# Editing a nanobody against a YbjN domain-containing protein

The surface this nanobody covers, on a YbjN domain-containing protein from Cytophagales, is largely helical. One helix presents a mix of aromatic, aliphatic and charged side chains, while a strand and a short helix-to-loop segment provide further footholds.

Target sequence: MIATANPATNKHVQNYLRGLAEEVNGKYTDYSDDTIIVTIPLSDGRYQNVKGYIIPRGDGVMLEFMSKVCKMEDYPNISLAELLELNNGLCYSKILLKDGYVEVGSSTKYELCTYDQVRYMIFEVARVADELEHRFTGADVY

Starting nanobody sequence: EVQLVESGGGVVQPGGSLRLSCVASRIINMLIIVAWYRQTPGNQRDWLATINLGGSTNYADSVKGRFTVSRDNAKNTVYLQMNSLRPEDTALYYCRDLIGGYWGQGTLVTVSS

The predicted pose of the binder on its target:
Amino acid sequence: MIATANPATNKHVQNYLRGLAEEVNGKYTDYSDDTIIVTIPLSDGRYQNVKGYIIPRGDGVMLEFMSKVCKMEDYPNISLAELLELNNGLCYSKILLKDGYVEVGSSTKYELCTYDQVRYMIFEVARVADELEHRFTGADVY
Amino acid sequence: EVQLVESGGGVVQPGGSLRLSCVASRIINMLIIVAWYRQTPGNQRDWLATINLGGSTNYADSVKGRFTVSRDNAKNTVYLQMNSLRPEDTALYYCRDLIGGYWGQGTLVTVSS
């Protein structure tokens, strides 16, 4: 992908996401010019990292969020059918299999979304990924 | 762990209304997909309705048109509005967080004729 983002737009998005991290006493980390990490605190002292991507698309910007759950080969008892069924209930995100990993991802056009919409996307990604990770790694590892 | 607390149960006459609430104990554990169930003694829990984060809903045929599920995301709370109550609606009502599989403790609804 070679489409270029406006640097002012990227700063707008980054400020947006920094504000969200502050709202939940999380952390915002600049990973690169177009990639950030928002660390969301959850119950029992757990945290979930949500990686955000700022992707230029023609006349606008796509925001993509992703959080890794687990590597499939390490947890052979995972039911893919159950994951697909869970997807039916999700509003902003999807559970997917990518490069051998179970991930939770979400995307939106920056210009069409509200602060609350992005907030809900990040929280859905974070909560779903955390609960699935806990279910699979906690049950299988311990 | 997400702790869910149901409230709003009570005694009501047939044809009456009640509003149940389901709240998670911590706002950072935002309720994503919540379902309402009910249970009578000796029976399994029956699914009633589901609501997702965006407000999309689905209902069991037995309650469609009488029960409405809604949510207030700022309060991390899901509601079940029950109208036109009948004696057969008497049950323990539970909310369930479908992402983590967590149940609340239940709230009793009694519809007495």

Numbering is sequential along each chain, with no antibody scheme applied. In the binder's first binding loop, CDR1, Ile28 and Asn29 meet the target strand, while Met30 and Ile32 lie along the helix between target Tyr120 and Arg127. In CDR2, Leu53 rests against target Tyr92 and Glu124. In CDR3, Asp97 forms a salt bridge with target Arg127, and Ile99 sits among target Leu86, Val128 and Glu131.

Every structure and outcome here is computed rather than measured. Each variant edits the working design, meaning the best binder so far, and is compared with it.

## Lysine in place of Gly54

Lysine in place of Gly54 is predicted to make the binder less sticky toward the target. This CDR2 glycine only grazes target Cys91, whereas lysine lies against both Cys91 and Tyr92. Binder Asn52 and Leu53 also gain contact with Cys91, but Leu53 leaves target Glu124 and binder Ile99 leaves target Leu86. The long side chain may earn its local contacts by unsettling others. Glycine stays.

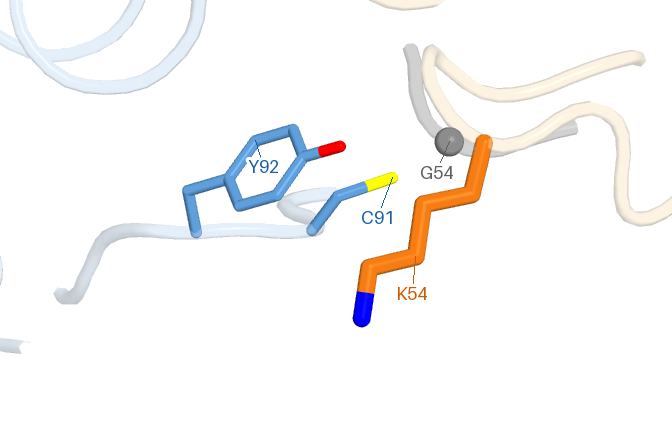
Lysine in place of Gly54 beside target Cys91 and Tyr92, with the old side chain gray, the new one orange and target residues blue. Dashes in these pictures mark polar contacts in a single prediction; the text counts only contacts that most of the models share.

## Glutamine in place of Asn29, leucine in place of Ile99

With glutamine in place of Asn29 and leucine in place of Ile99, the variant likely ranks above the working design in predicted binding. Gln29 gives up asparagine's hydrogen bond to the backbone of target Ser43 and makes only glancing contact. Leu99 keeps the packing against target Val128 and Glu131 and the backbone hydrogen bond to Arg135, and adds Arg127. Leucine branches farther from the backbone than isoleucine and may fit better here, though the pairing prevents assigning credit. Both edits carry forward.

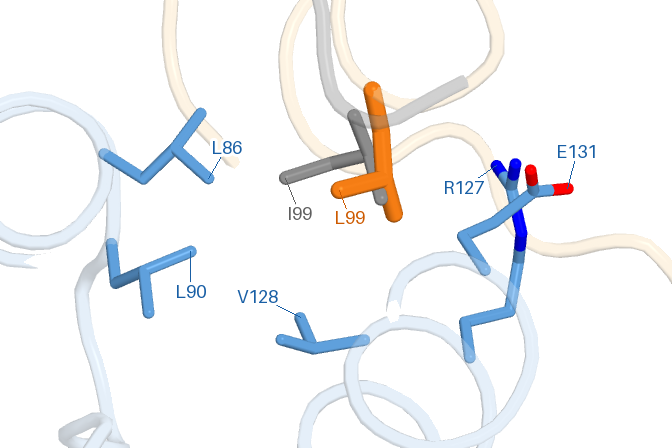
Leucine in place of Ile99 among target Leu86, Leu90, Arg127, Val128 and Glu131.

## Threonine in place of Ile28, phenylalanine in place of Leu99

Set threonine in place of Ile28 and phenylalanine in place of Leu99 against the working design, and the predicted advantage lies heavily with the working design. Ile28 rests on target Pro41; Thr28 hydrogen-bonds to that residue's backbone and reaches Val24, Ile40 and Phe123. Phe99 trades target Arg127 for Leu86, Leu90 and Leu132, while binder Ile33 loses target Gly89. The ring may be too bulky to sit without shifting its neighbours, but either edit could be responsible. Neither is kept.

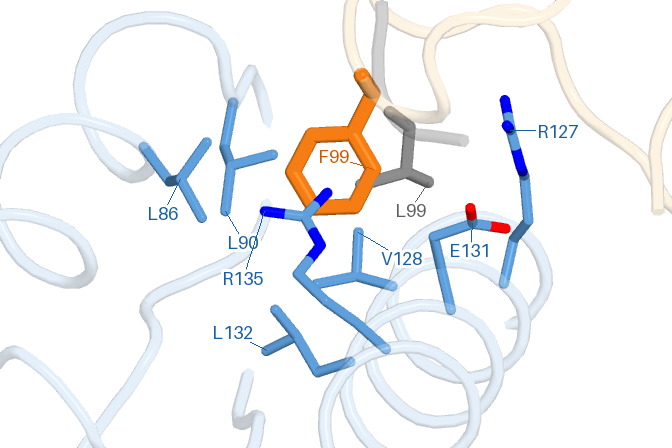
Phenylalanine in place of Leu99, with target residues including Leu86, Leu90, Val128 and Leu132.

## Aspartate in place of Gln29, phenylalanine in place of Leu53

Following the introduction of aspartate in place of Gln29 and phenylalanine in place of Leu53, modelled binding is greatly reduced. Asp29 gains a hydrogen bond to target Ser43. Phe53 retains leucine's contact with target Tyr92 and adds Cys91 and Tyr120, but leaves Glu124, which binder Met30 now touches. These contacts do not readily explain so large a loss. The working design stands.

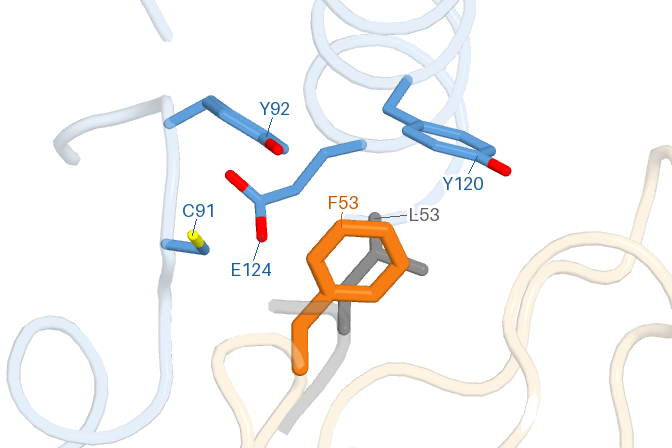
Phenylalanine in place of Leu53 near target Cys91, Tyr92, Tyr120 and Glu124.

## Threonine in place of Ile28, aspartate in place of Gln29

For threonine in place of Ile28 together with aspartate in place of Gln29, the direction of predicted binding is upward. Thr28 again hydrogen-bonds to the backbone of target Pro41 and nestles against Val24, Ile40 and Phe123. Where glutamine hardly engaged the strand, Asp29 hydrogen-bonds to both the backbone and side chain of target Ser43. Binder Arg26 also picks up target Leu42.

Short polar side chains seem to suit the strand's available hydrogen-bonding groups. Both edits join the working design. Each appeared earlier in a losing pair, which shows why a pair's result cannot be assigned to each of its members.

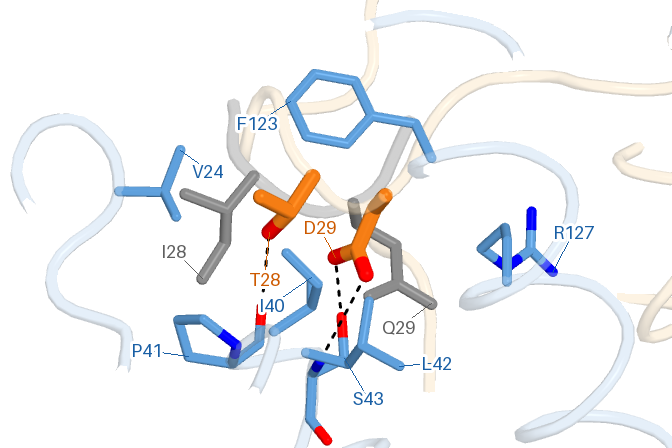
Threonine in place of Ile28 and aspartate in place of Gln29, with target residues including Ile40, Pro41, Ser43 and Phe123.

## Alanine in place of Asp29 and of Gly100

In the presence of alanine in place of both Asp29 and Gly100, computed binding appears diminished. Alanine's methyl group cannot make aspartate's hydrogen bonds to target Ser43, and binder Thr28 loses target Phe123. In CDR3, Ala100 settles against target Glu131, which glycine only skimmed, while binder Tyr102 loses its hydrogen bond and packing there. Either set of losses could matter, and both edits are dropped.

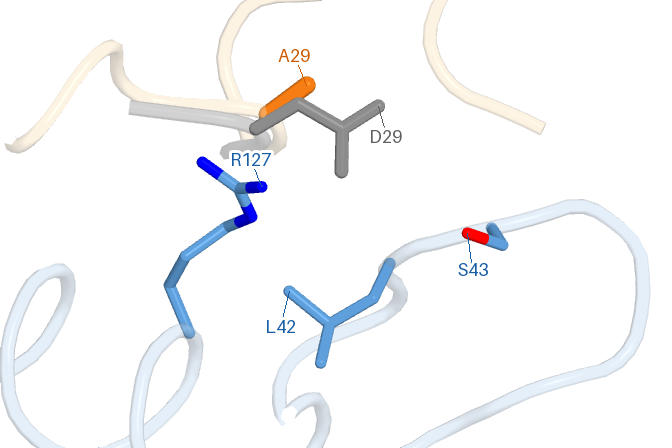
Alanine in place of Asp29 near target Leu42, Ser43 and Arg127.

## Phenylalanine in place of Leu99

On its own, phenylalanine in place of Leu99 is predicted to loosen the binder's grip. The ring adds target Leu90 and Leu132 but gives up Arg127, and the backbone hydrogen bond to Arg135 survives. Binder Ala74 also gains a backbone hydrogen bond to target Tyr120. Since these additions bring no net benefit, leucine's smaller, more flexible shape probably suits the site better. Leu99 remains.

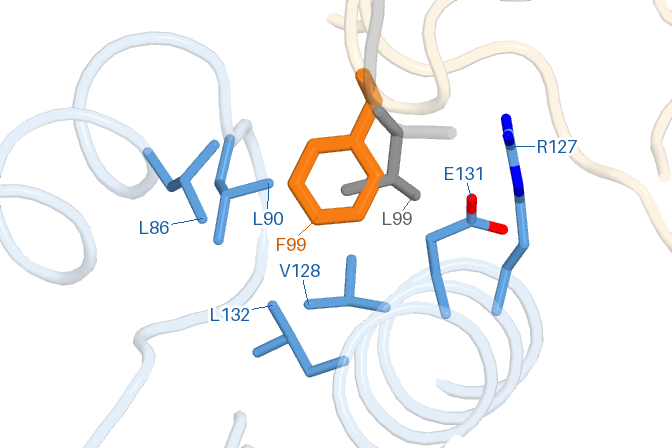
Phenylalanine in place of Leu99, with target residues including Leu90, Arg127 and Leu132.

## Tyrosine in place of Ile33, phenylalanine in place of Leu53

With tyrosine in place of Ile33 and phenylalanine in place of Leu53, the binder is expected to rank far below the working design. In CDR1, Tyr33 reaches only target Gly89, as isoleucine did. Phe53 keeps target Cys91, Tyr92 and Glu124, adding Tyr120 and a backbone hydrogen bond with Gly89. Binder Asn52 gains target Asn88 and Gly89, but binder Arg26 and Asn73 lose target Leu42 and Tyr120, respectively. The two rings may shift how the binder sits, and neither is retained.

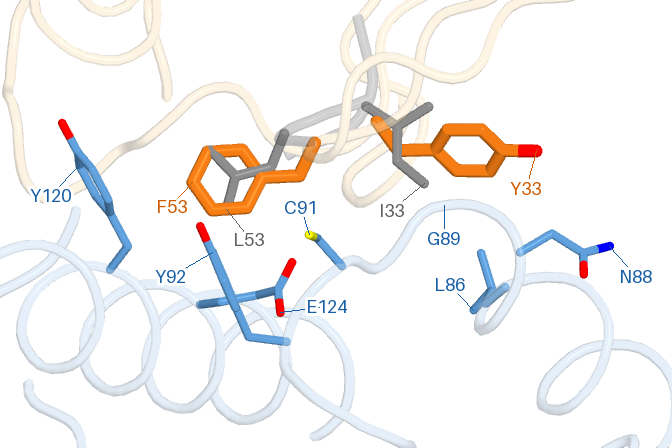
Tyrosine in place of Ile33 and phenylalanine in place of Leu53, with target residues including Gly89, Tyr92 and Tyr120.

## Phenylalanine in place of Ile32, alanine in place of Gly100

Comparing phenylalanine in place of Ile32 plus alanine in place of Gly100 with the working design gives the working design a wide predicted advantage. The variant cannot be placed reliably on the target, so its contacts are unknown. Ile32 lay against target Glu124 and Arg127, and Gly100 skirted Arg127 and Glu131, so added bulk may crowd this helix. Both edits are discarded.

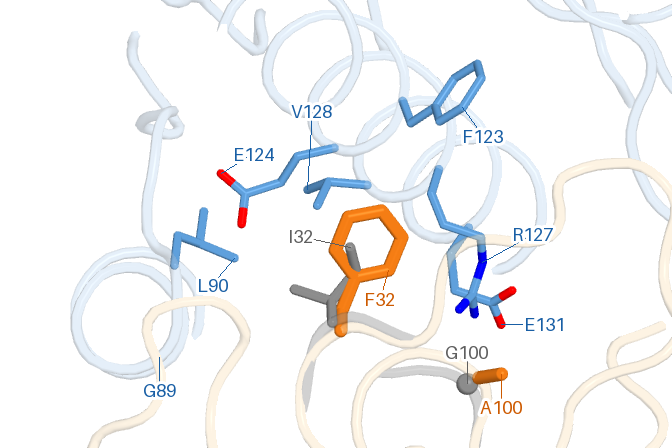
Phenylalanine in place of Ile32 and alanine in place of Gly100, overlaid on the working design's pose near target Glu124, Arg127 and Glu131.

## Leucine in place of Ile33, phenylalanine in place of Leu53

Once leucine goes in place of Ile33 and phenylalanine in place of Leu53, predicted binding is sharply reduced. Leu33 preserves the contact with target Gly89, joined by binder Asn52, while Phe53 exchanges target Glu124 for Tyr120. Every variant containing Phe53 has fared much worse, whether or not it holds Glu124. This casts suspicion on the ring, although it is never tested alone. The working design is unchanged.

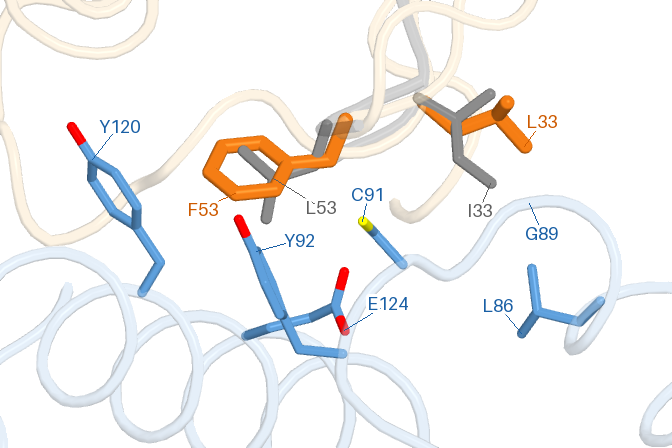
Leucine in place of Ile33 and phenylalanine in place of Leu53, with target residues including Gly89, Tyr120 and Glu124.

## Tryptophan in place of Gly54

Tryptophan in place of Gly54 sends computed binding steeply downward. The indole leans on target Cys91, which glycine scarcely reached, and binder Met30 gains target Glu124. No lost contact explains the drop. Taken with the lysine result, it suggests that this position needs glycine's small size or backbone freedom. Gly54 is retained.

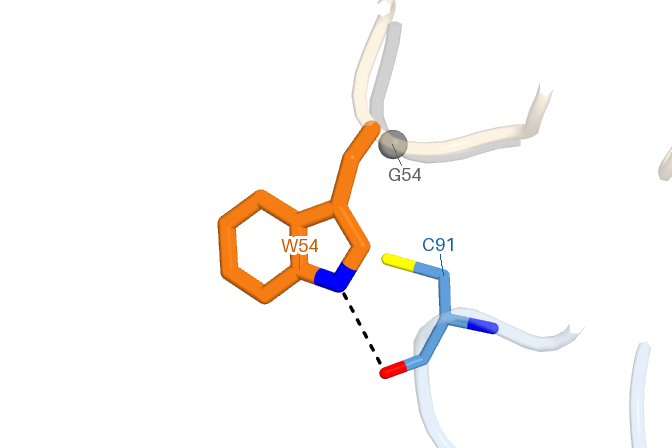
Tryptophan in place of Gly54 beside target Cys91.

## Serine in place of Asp97, phenylalanine in place of Gly100

With serine present in place of Asp97 and phenylalanine in place of Gly100, modelled binding appears greatly diminished. No trustworthy arrangement of the complex emerges. Serine lacks the charge for Asp97's salt bridge to target Arg127, and phenylalanine adds a ring where glycine passed close to target Arg127 and Glu131. Either could be damaging, and neither goes forward.

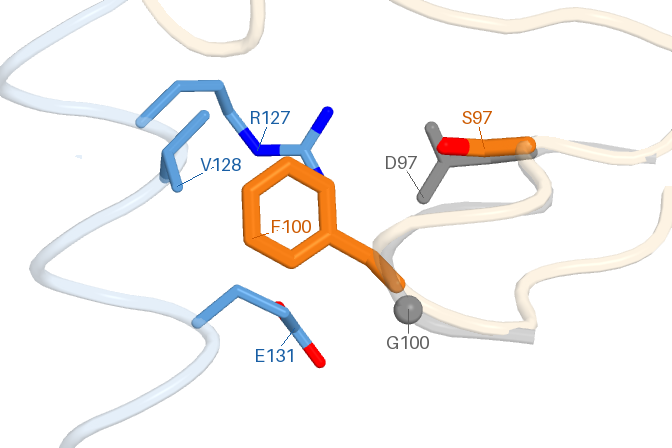
Serine in place of Asp97 and phenylalanine in place of Gly100, overlaid on the working design's pose near target Arg127, Val128 and Glu131.

## Isoleucine in place of Arg26

Isoleucine in place of Arg26 is predicted to make the binder stickier toward the target. This CDR1 position moves its contact from target Leu42 to Ser43. Binder Asp29 now packs against Ser43 too, and framework Ala74 gains a backbone hydrogen bond to target Tyr120. A compact, uncharged side chain may let the loop settle more snugly on the strand. Ile26 enters the working design.

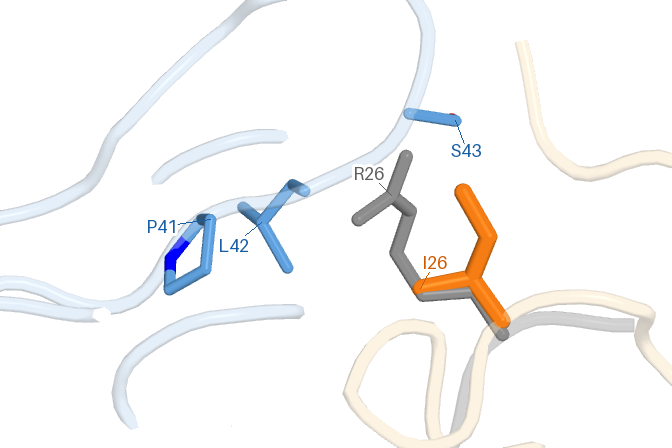
Isoleucine in place of Arg26 beside target Pro41, Leu42 and Ser43.

## Methionine in place of Gly100

With methionine in place of Gly100, the variant likely ranks far below the working design in predicted binding. Methionine turns glycine's faint contacts with target Arg127 and Glu131 into full packing. However, binder Tyr102 stops packing against Glu131, and binder Glu1 loses its backbone hydrogen bond to target Ser43. As with alanine, a side chain here seems to compete with Tyr102. Glycine is kept.

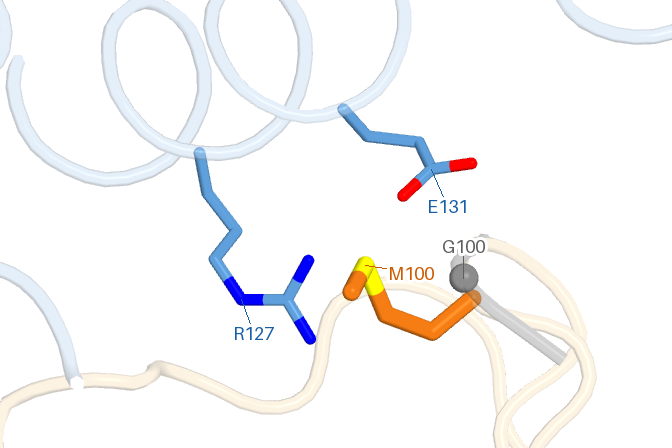
Methionine in place of Gly100 beside target Arg127 and Glu131.

## Arginine in place of Asn52, proline in place of Leu53

Arginine in place of Asn52 with proline in place of Leu53 leaves a large predicted advantage to the working design. Arg52 presses on target Gly89, which asparagine only brushed. Pro53 contacts target Gly89, Leu90 and Cys91 but abandons Tyr92 and Glu124, and binder Ile32 loses target Arg127. Proline's short, rigid ring may reshape CDR2, though arginine could also contribute. Neither edit is adopted.

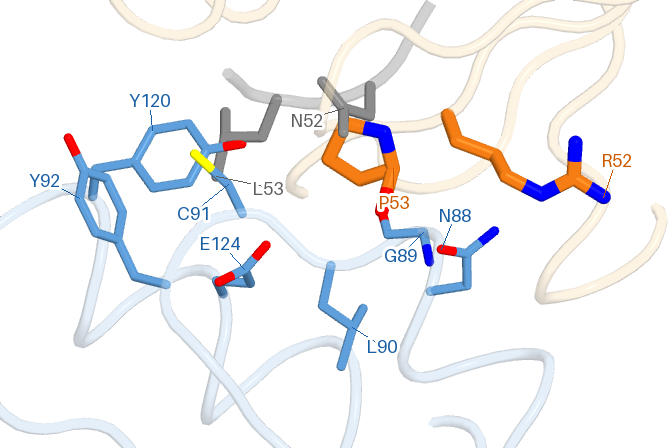
Arginine in place of Asn52 and proline in place of Leu53, with target residues including Gly89, Cys91, Tyr92 and Glu124.

## Proline in place of Ile32, serine in place of Ile33

Following the introduction of proline in place of Ile32 and serine in place of Ile33, expected binding is much reduced. The variant's placement is too uncertain for its contacts to be read. The isoleucines covered target Glu124, Arg127 and Gly89, so lost nonpolar surface is a plausible cause, as is proline's constraint on the backbone. Both isoleucines stay.

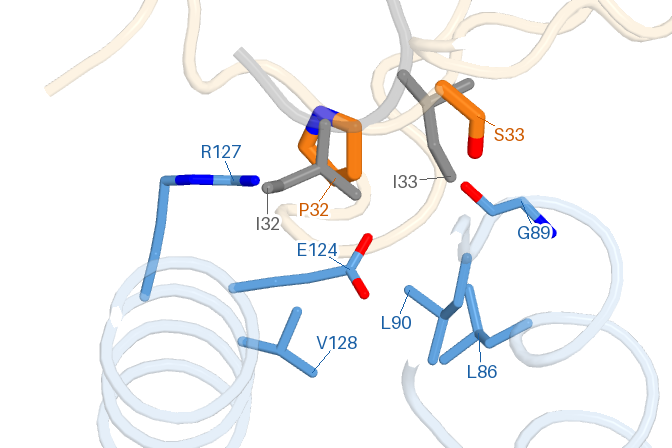
Proline in place of Ile32 and serine in place of Ile33, overlaid on the working design's pose near target Gly89, Glu124 and Arg127.

## The final design and what this target wants

The best design overall differs from the start by Ile26, Thr28, Asp29 and Leu99, and its predicted binding is far better, with a confidently modelled interface.

Final sequence: EVQLVESGGGVVQPGGSLRLSCVASIITDMLIIVAWYRQTPGNQRDWLATINLGGSTNYADSVKGRFTVSRDNAKNTVYLQMNSLRPEDTALYYCRDLLGGYWGQGTLVTVSS

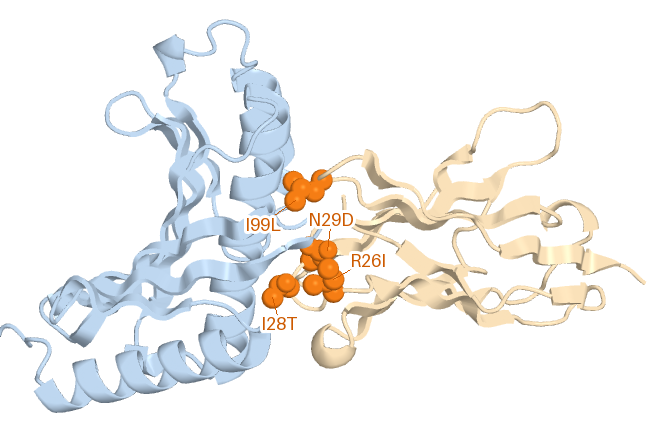
The whole final complex, with the target pale blue, the binder pale orange and side chains that differ from the start as orange spheres.

Along the target strand, the predictions favor compact binder residues: isoleucine at position 26, and the short polar pair Thr28 and Asp29 hydrogen-bonding to target Pro41 and Ser43. Across the helices and adjoining loop, they favor a design with medium-sized nonpolar side chains at Met30, Ile32, Ile33, Leu53 and Leu99, although only position 99 among these is tested alone. Binder Asp97 and Tyr102 supply polar partners for target Arg127 and Glu131.

The predictions also favor leaving binder Gly54 and Gly100 as glycines. They disfavor phenylalanine at position 99 and, on the weaker evidence of paired edits, aromatic rings at 32, 33 or 53, proline at 32 or 53, and removal of Asp97's charge. On this surface, a bulkier side chain often adds contacts while lowering predicted binding, so each new contact needs weighing against what it displaces.